Refining a minibinder against a NUDIX hydrolase

The surface our binder covers is a stretch of beta strands and neighbouring loops, with a mix of aromatic, aliphatic and charged side chains. It belongs to a NUDIX hydrolase from Nocardioidaceae, and across it lie the two helices of a 64-residue minibinder. Every structure and every verdict on binding here comes from computation, with no experiment behind it.

Here is the target: MVSSEGVSASTEWLVHGERSIYRSRWVDVRLADVEAPDGERFEHHVLRMQRVAVAVVVNEQRDQVLMLKRHRFIDGSWGWEVPVGIVEPGEESLRTAAREVLEETGWSPGQMTRLVEFQPAIGIADTPHEVFLAVGAEHVGEPTDITEAQDVAWVPVGDLLAMVNDGRVRDGATLVAVLHLLASRAGA

And here is the starting binder, the chain that receives every replacement: MLTKEEKLSRLRYKIDNVLQIIEYVLSLPDGEEDGLSKKDKREIVEVLLKDIKRYEKEYEEVEK

Co-folded model of the target and the binder:
């Protein structure tokens, strides 16, 4: 029996088309005309958003990571995040990462290299997130993006796992970035 | 031809999918000039709630 020709593996979905049910500059909520692996055809909701760049900036010694901290007034906790930005049409993700570091922290990062890509909610949304690493940065001024009260700090890499374990790092993109950094150091 | 239980299972799946999108959208920070605005979130939720109400009605009809 030929199961691969014209019909995918037993778990593959087929998409016959999509239509938008809400669209703005930043988001497109769609209904996809799908054929599930059981052969049933129906409309499936899908969220389509922009590509995102995530920046992990370490100092030259690689023992500190540039982070943003936010007080969460409702439960009195602190949340620590790395710089993150939406990739604009026509902009390379690497350039977005560097720009967001400068805008959010006032530091100009060194040369960036790509580490990993992920989807934060792959079952419902297409919004690829790319993580970049820079070694070294120069302080060039104050952040130009002064939205909600965020402090800029260099966080010891040795503290990161404890911060993950006790919930001071909860942001999904930051978790991926920090844990990838920690895992890469262990394998080195 | 789907059985009754298969129809109910498919409707639960569709409702769960829409609820997950609502939760994800509401969990994102509000954008000002770039990113998902409060207006976007409100309009998305309104559109999606209409779909949920339709699926819930279909569920009740199949369940009977």
């Amino acid at each position: 029996m030929v199961s691969s020709e014209g019909v995918s593996a037993s778990t593959e979905w087929l998409v016959h088309g999509e239509r938008s049910i809400y669209r703005s500059r930043w988001v497109d909520v769609r209904l996809a005309d799908v054929e599930a692996p059981d052969g049933e055809r129906f409309e499936h909701h899908v969220l389509r958003m922009q590509r995102v760049a995530v920046a992990v900036v370490v100092n030259e010694q690689r023992d500190q990571v540039l982070m943003l901290k936010r007080h969460r007034f409702i439960d009195g906790s602190w949340g620590w995040e790395v710089p993150v930005g939406i990739v604009e049409p026509g902009e390379e993700s690497l350039r977005t990462a560097a720009r967001e570091v400068l805008e959010e922290t006032g530091w100009s990062p060194g040369q960036m290299t790509r580490l990993v890509e992920f989807q934060p909610a792959i079952g419902i949304a297409d919004t690829p997130h790319e993580v970049f690493l820079a070694v070294g940065a120069e302080h060039v001024g104050e952040p130009t993006d002064i939205t909600e009260a965020q402090d800029v700090a260099w966080v010891p890499v040795g503290d990161l796992l404890a911060m993950v374990n006790d919930g001071r790092v909860r942001d999904g993109a930051t978790l991926v970035a920090v844990l990838h950094l920690l895992a890469s150091r262990a394998g080195a | 031809m789907l059985t009754k239980e298969e129809k109910l299972s498919r409707l639960r799946y569709k409702i769960d999918n829409v609820l997950q999108i609502i939760e994800y959208v509401l969990s994102l920070p509000d954008g000002e000039e770039d990113g998902l605005s409060k207006k976007d979130k409100r309009e998305i939720v309104e559109v999606l709630l209409k779909d949920i109400k339709r699926y819930e009605k279909e569920y009740e009809e199949v369940e009977k």

We begin with Q20I, K39I and E43Y. Binder Gln20 rests on target Ile124, while binder Lys39 grazes target Tyr22 and binder Glu43 hydrogen-bonds to it. For this variant, predicted affinity declines sharply. No reliable bound arrangement emerges, so we have no contacts to tell us which replacement is responsible.

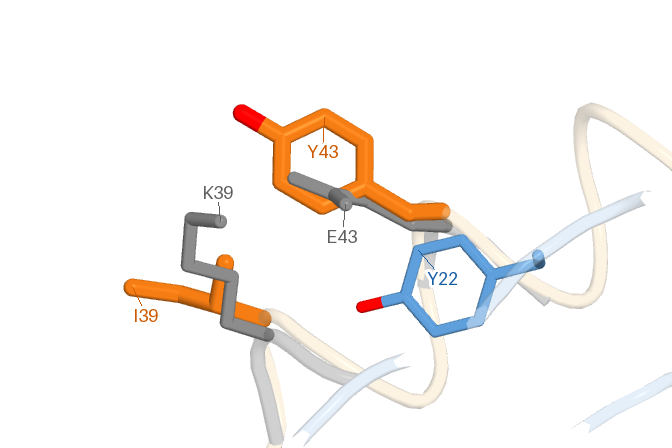
E43Y and K39I near target Tyr22, with old side chains gray, new ones orange and target residues blue. In every panel, a dashed line is a polar contact in that particular model; the text follows the consensus of the predictions, so the two can differ.

Round two tries E43D and D51M, where the old side chains hydrogen-bond to target Tyr22 and His45, respectively. The pair renders the modelled binder far less sticky, with no dependable placement. Aspartate has a shorter reach and methionine is a poor hydrogen-bond partner, so either could be at fault.

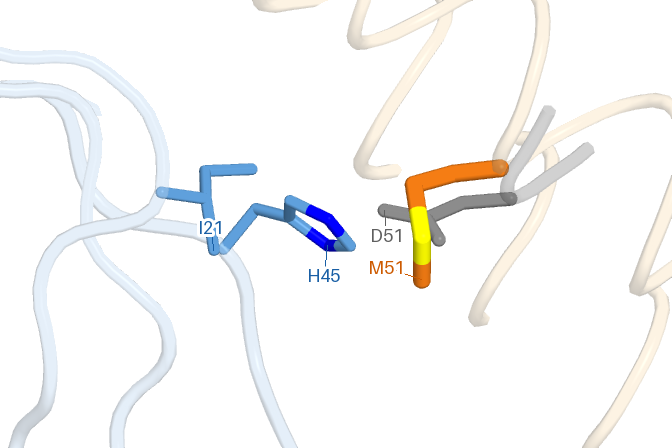
D51M beside target Ile21 and His45.

Next come N17W, K39R and D40R. Binder Asn17 hydrogen-bonds to target His44 and the backbone of His45. Binder Lys39 brushes target Tyr22, and binder Asp40 hydrogen-bonds to target Tyr22 and Ser24. The binder bearing these is predicted to stick far worse than the best design so far, still our starting one. Its position becomes uncertain, perhaps because large side chains cannot fit where compact polar ones sit.

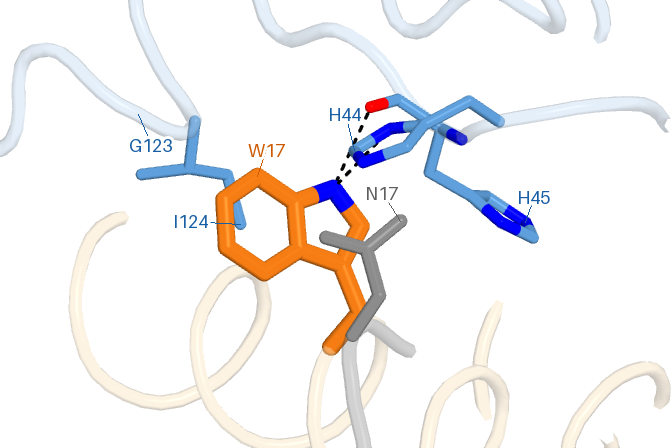
N17W with target His44, His45, Gly123 and Ile124.

Round four combines G35F, L48A and Y55R. The loop glycine just reaches target Trp26 and Ile86, and the leucine and tyrosine lean on target His45. Computed affinity falls steeply, and no convincing complex forms. Thinning the packing around that histidine may matter, as may losing the glycine's flexibility.

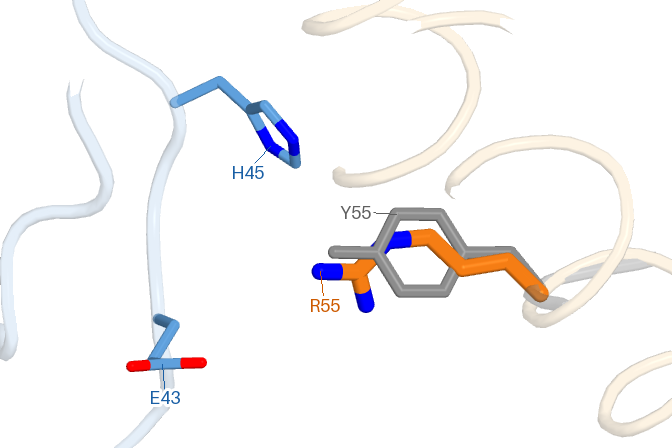
Y55R laid onto the earlier design's pose, with target Glu43 and His45.

Now consider D34K and D40E. Binder Asp34 lies against target Trp26, close to target Glu88 and Glu100, and binder Asp40 bonds to target Tyr22 and Ser24. These replacements render the binder stickier in the prediction, and we carry both forward. The new lysine forms salt bridges with those glutamates, although target Arg99 is nearby. Binder Glu40 keeps only the bond to target Ser24, and binder Leu36 gains contact with target Met49. Turning repulsion into attraction is the likely benefit, though the lysine is not tested alone.

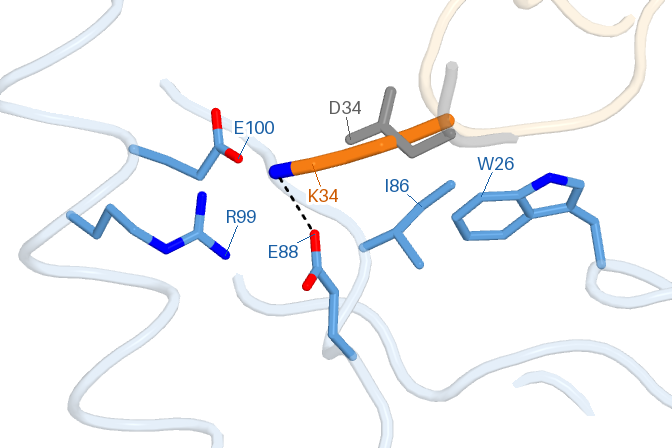
D34K among target Trp26, Ile86, Glu88, Arg99 and Glu100.

Round six makes D16Q and K39E, at positions now without lasting target contact. This binder is expected to stick worse than the best design so far. Neither new side chain engages the target, so the contacts leave the drop unexplained.

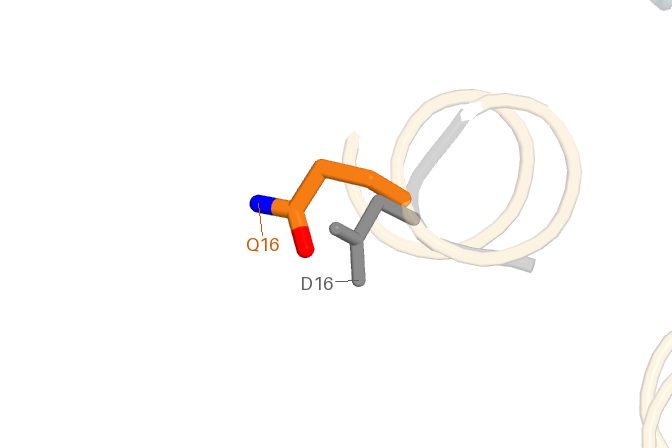
D16Q, with no target residue close enough to draw.

Round seven brings K14M and L36I. The lysine rests on target Phe42, and the loop leucine on target Trp26, Val27 and Met49. For this variant, predicted affinity improves, and both replacements stay. The methionine still meets target Phe42, and the isoleucine keeps target Val27 and Met49. Elsewhere, target Glu43 gains a salt bridge from binder Arg54 and a hydrogen bond from binder Tyr55. An uncharged side chain may suit the phenyl ring better, but we cannot divide the credit.

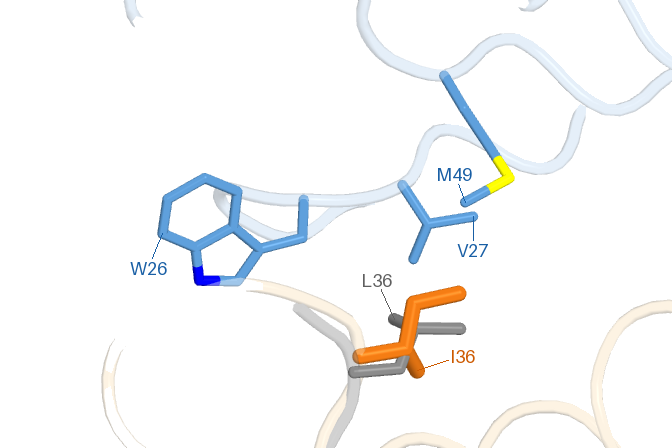
L36I beside target Trp26, Val27 and Met49.

Then we try I21T and K34F. Binder Ile21 sits against target His45 and Ile124, and binder Lys34 pairs with target Glu88 and Glu100. The changes leave the modelled binder much less sticky, without a trustworthy bound position. Threonine offers less nonpolar surface and phenylalanine cannot form salt bridges, so both plausibly hurt.

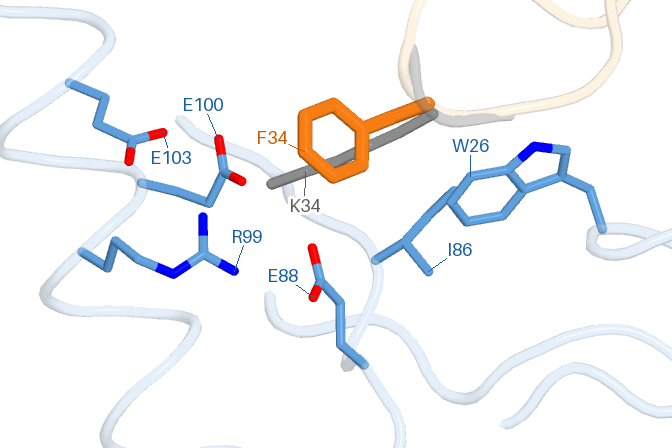
K34F with target Trp26, Ile86, Glu88, Arg99, Glu100 and Glu103.

Round nine makes Y13F, L19E and E33D. The tyrosine, on the first helix, touches target Phe42 and hydrogen-bonds to target His44. The leucine has no steady partner, and the glutamate skims target Trp26. This binder is predicted to stick better than the best design so far, and takes its place. Binder Phe13 gives up the hydrogen bond but nestles against target Trp13, Phe42 and His44, while the other two positions gain no contacts. Better aromatic packing is one possible reason, though all three changes arrive together.

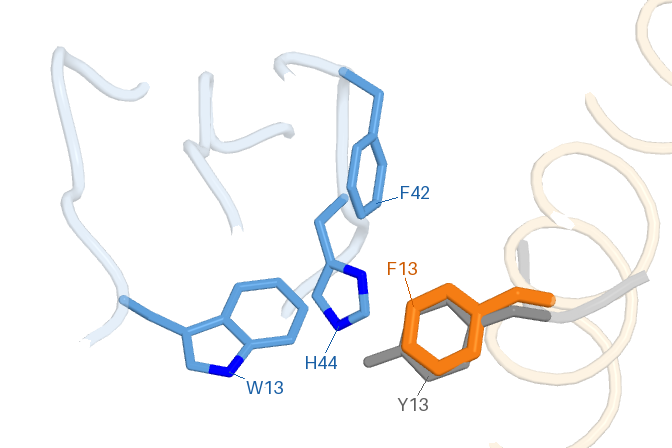
Y13F with target Trp13, Phe42 and His44.

Round ten tests I21A, D33E and I36W. Binder Ile21 contacts target His45 and Ile124, binder Asp33 grazes target Trp26, and binder Ile36 covers target Val27 and Met49. Computed affinity declines. The tryptophan keeps its predecessor's partners and the glutamate has none, while the alanine trades target His45 for Leu47. Despite some new contacts elsewhere, the first helix loses others, including binder Asn17's bond to the target backbone. The smaller side chain may let that helix shift.

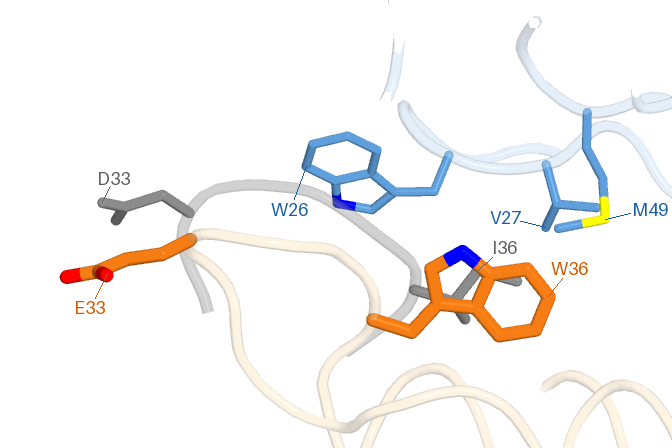
I36W and D33E near target Trp26, Val27 and Met49.

Next are N17S and L48K. The asparagine bonds to target His44 and the His45 backbone, and the leucine lightly brushes target Ile21, Val29 and His45. Together they render the binder far less sticky in the prediction, and it finds no clear seat. Serine may be too short to keep those bonds, and lysine brings charge into a largely nonpolar spot.

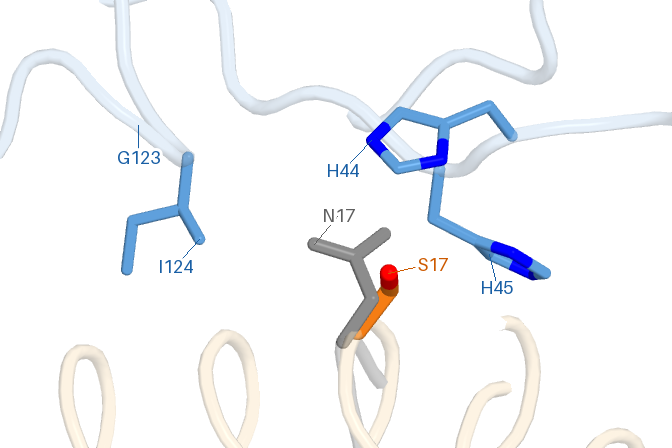
N17S laid onto the earlier design's pose, with target His44, His45, Gly123 and Ile124.

Round twelve makes F13V and R54H. The phenylalanine lies against target Trp13, Phe42 and His44, and the arginine pairs with target Glu43. This binder is expected to stick about as well as the best design so far, which we keep. Neither new residue holds a target contact, and binder Tyr55 lets go of target Glu43. Apparently these interactions are dispensable, which weakens the aromatic explanation for round nine.

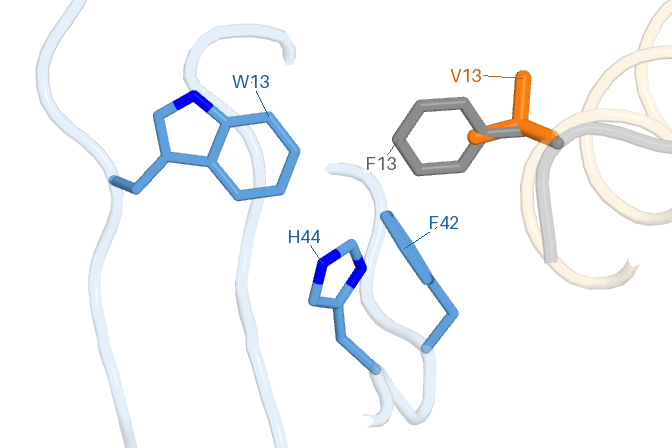
F13V near target Trp13, Phe42 and His44.

Round thirteen changes the same residues, with the same partners, through F13L and R54M. Predicted affinity holds roughly steady, and we adopt neither. The same contacts disappear, again suggesting that this part of the interface carries little load.

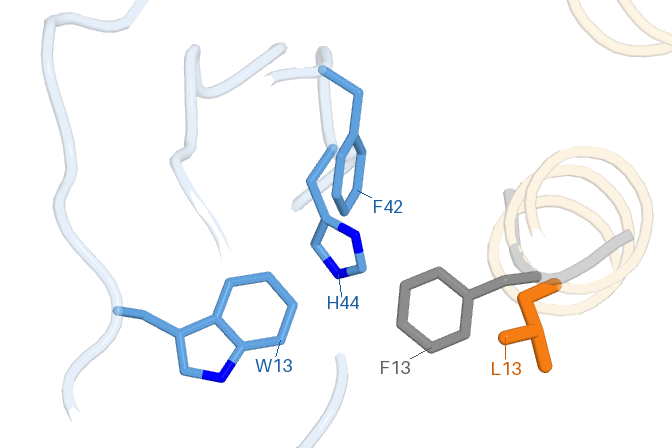
F13L near target Trp13, Phe42 and His44.

Now take E6N and E43L. Binder Glu6 has no regular partner, while binder Glu43 lies along target Tyr22 and hydrogen-bonds to it. The pair leaves the modelled binder about as sticky as before, and is set aside. The asparagine stays unengaged, the leucine still touches the tyrosine, and binder Glu40 picks up a hydrogen bond to it, which may compensate.

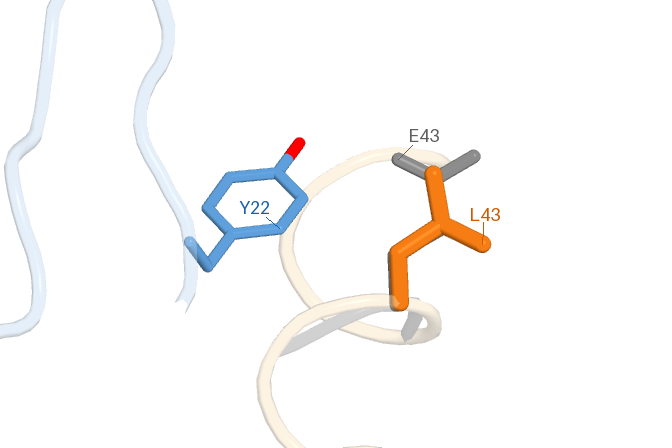
E43L beside target Tyr22.

Round fifteen combines V18S, I21M and P29W. The valine touches target His45, the isoleucine target His45 and Ile124, and the loop proline just reaches target Arg72. This binder is predicted to stick worse than the best design so far. The serine hydrogen-bonds to target His45, the methionine adds target Val46 and Leu47, and the tryptophan settles on target Arg72. However, binder Gln20 and Val25 lose their packing, and binder Glu32 approaches the like-charged target Glu148. Those costs may outweigh the new contacts.

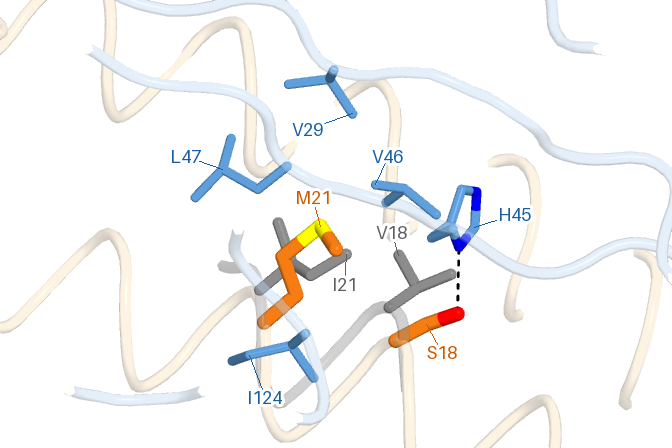
I21M and V18S with target Val29, His45, Val46, Leu47 and Ile124.

Round sixteen tries D33E, E40D and V47I. The old residues respectively skim target Trp26, bond to target Ser24 and rest on target Ile21. Computed affinity is about unchanged, so the best design so far stands. The new aspartate and isoleucine both reach target Tyr22, while binder Glu43 loses its hydrogen bond there, perhaps an even trade. Since restoring binder Asp40 shows no evident cost, Lys34 looks the likelier source of round five's gain.

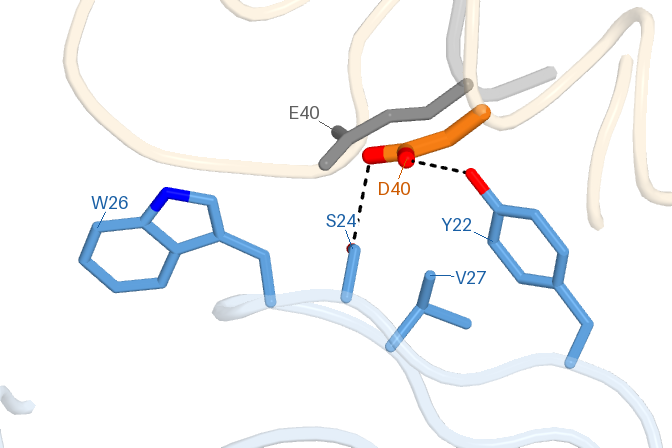
E40D with target Tyr22, Ser24, Trp26 and Val27.

The overall best is therefore the design from round nine, carrying Y13F, K14M, L19E, E33D, D34K, L36I and D40E. It is predicted to bind far better than the start, with a confidently modelled interface.

Its sequence is: MLTKEEKLSRLRFMIDNVEQIIEYVLSLPDGEDKGISKKEKREIVEVLLKDIKRYEKEYEEVEK

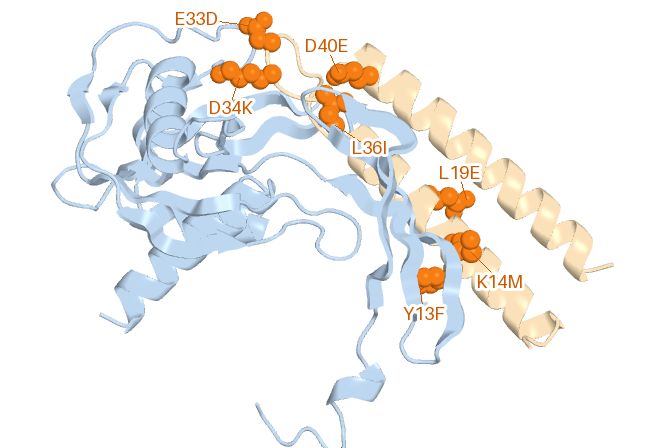
The whole final complex, target pale blue and binder pale orange, with side chains that differ from the start as orange spheres.

So what does this target want? Our replacements come in groups, so each lesson is an inference. At the centre, the predictions favor binder Asn17 and Asp51 as hydrogen-bond partners for the strand carrying target His44 and His45. Beside them they favor binder Ile21, since every variant replacing it fares worse. In the binder's loop, they favor a positive side chain at position 34, facing target Glu88 and Glu100. Medium-sized nonpolar residues suit binder position 14, against target Phe42, and position 36, against target Val27 and Met49. Binder Tyr24, Val25, Leu28 and Ile44 supply further packing, though none is varied here.

There is more freedom at binder positions 13 and 54, either acidic residue serves at 40, and leucine is tolerated at 43. The predictions argue against resizing binder Asn17, shrinking or charging Leu48, placing arginine at 40, or giving up the positive charge at 34. Above all, they favor keeping the central fit around target His45 and Ile124 over collecting extra contacts at its expense.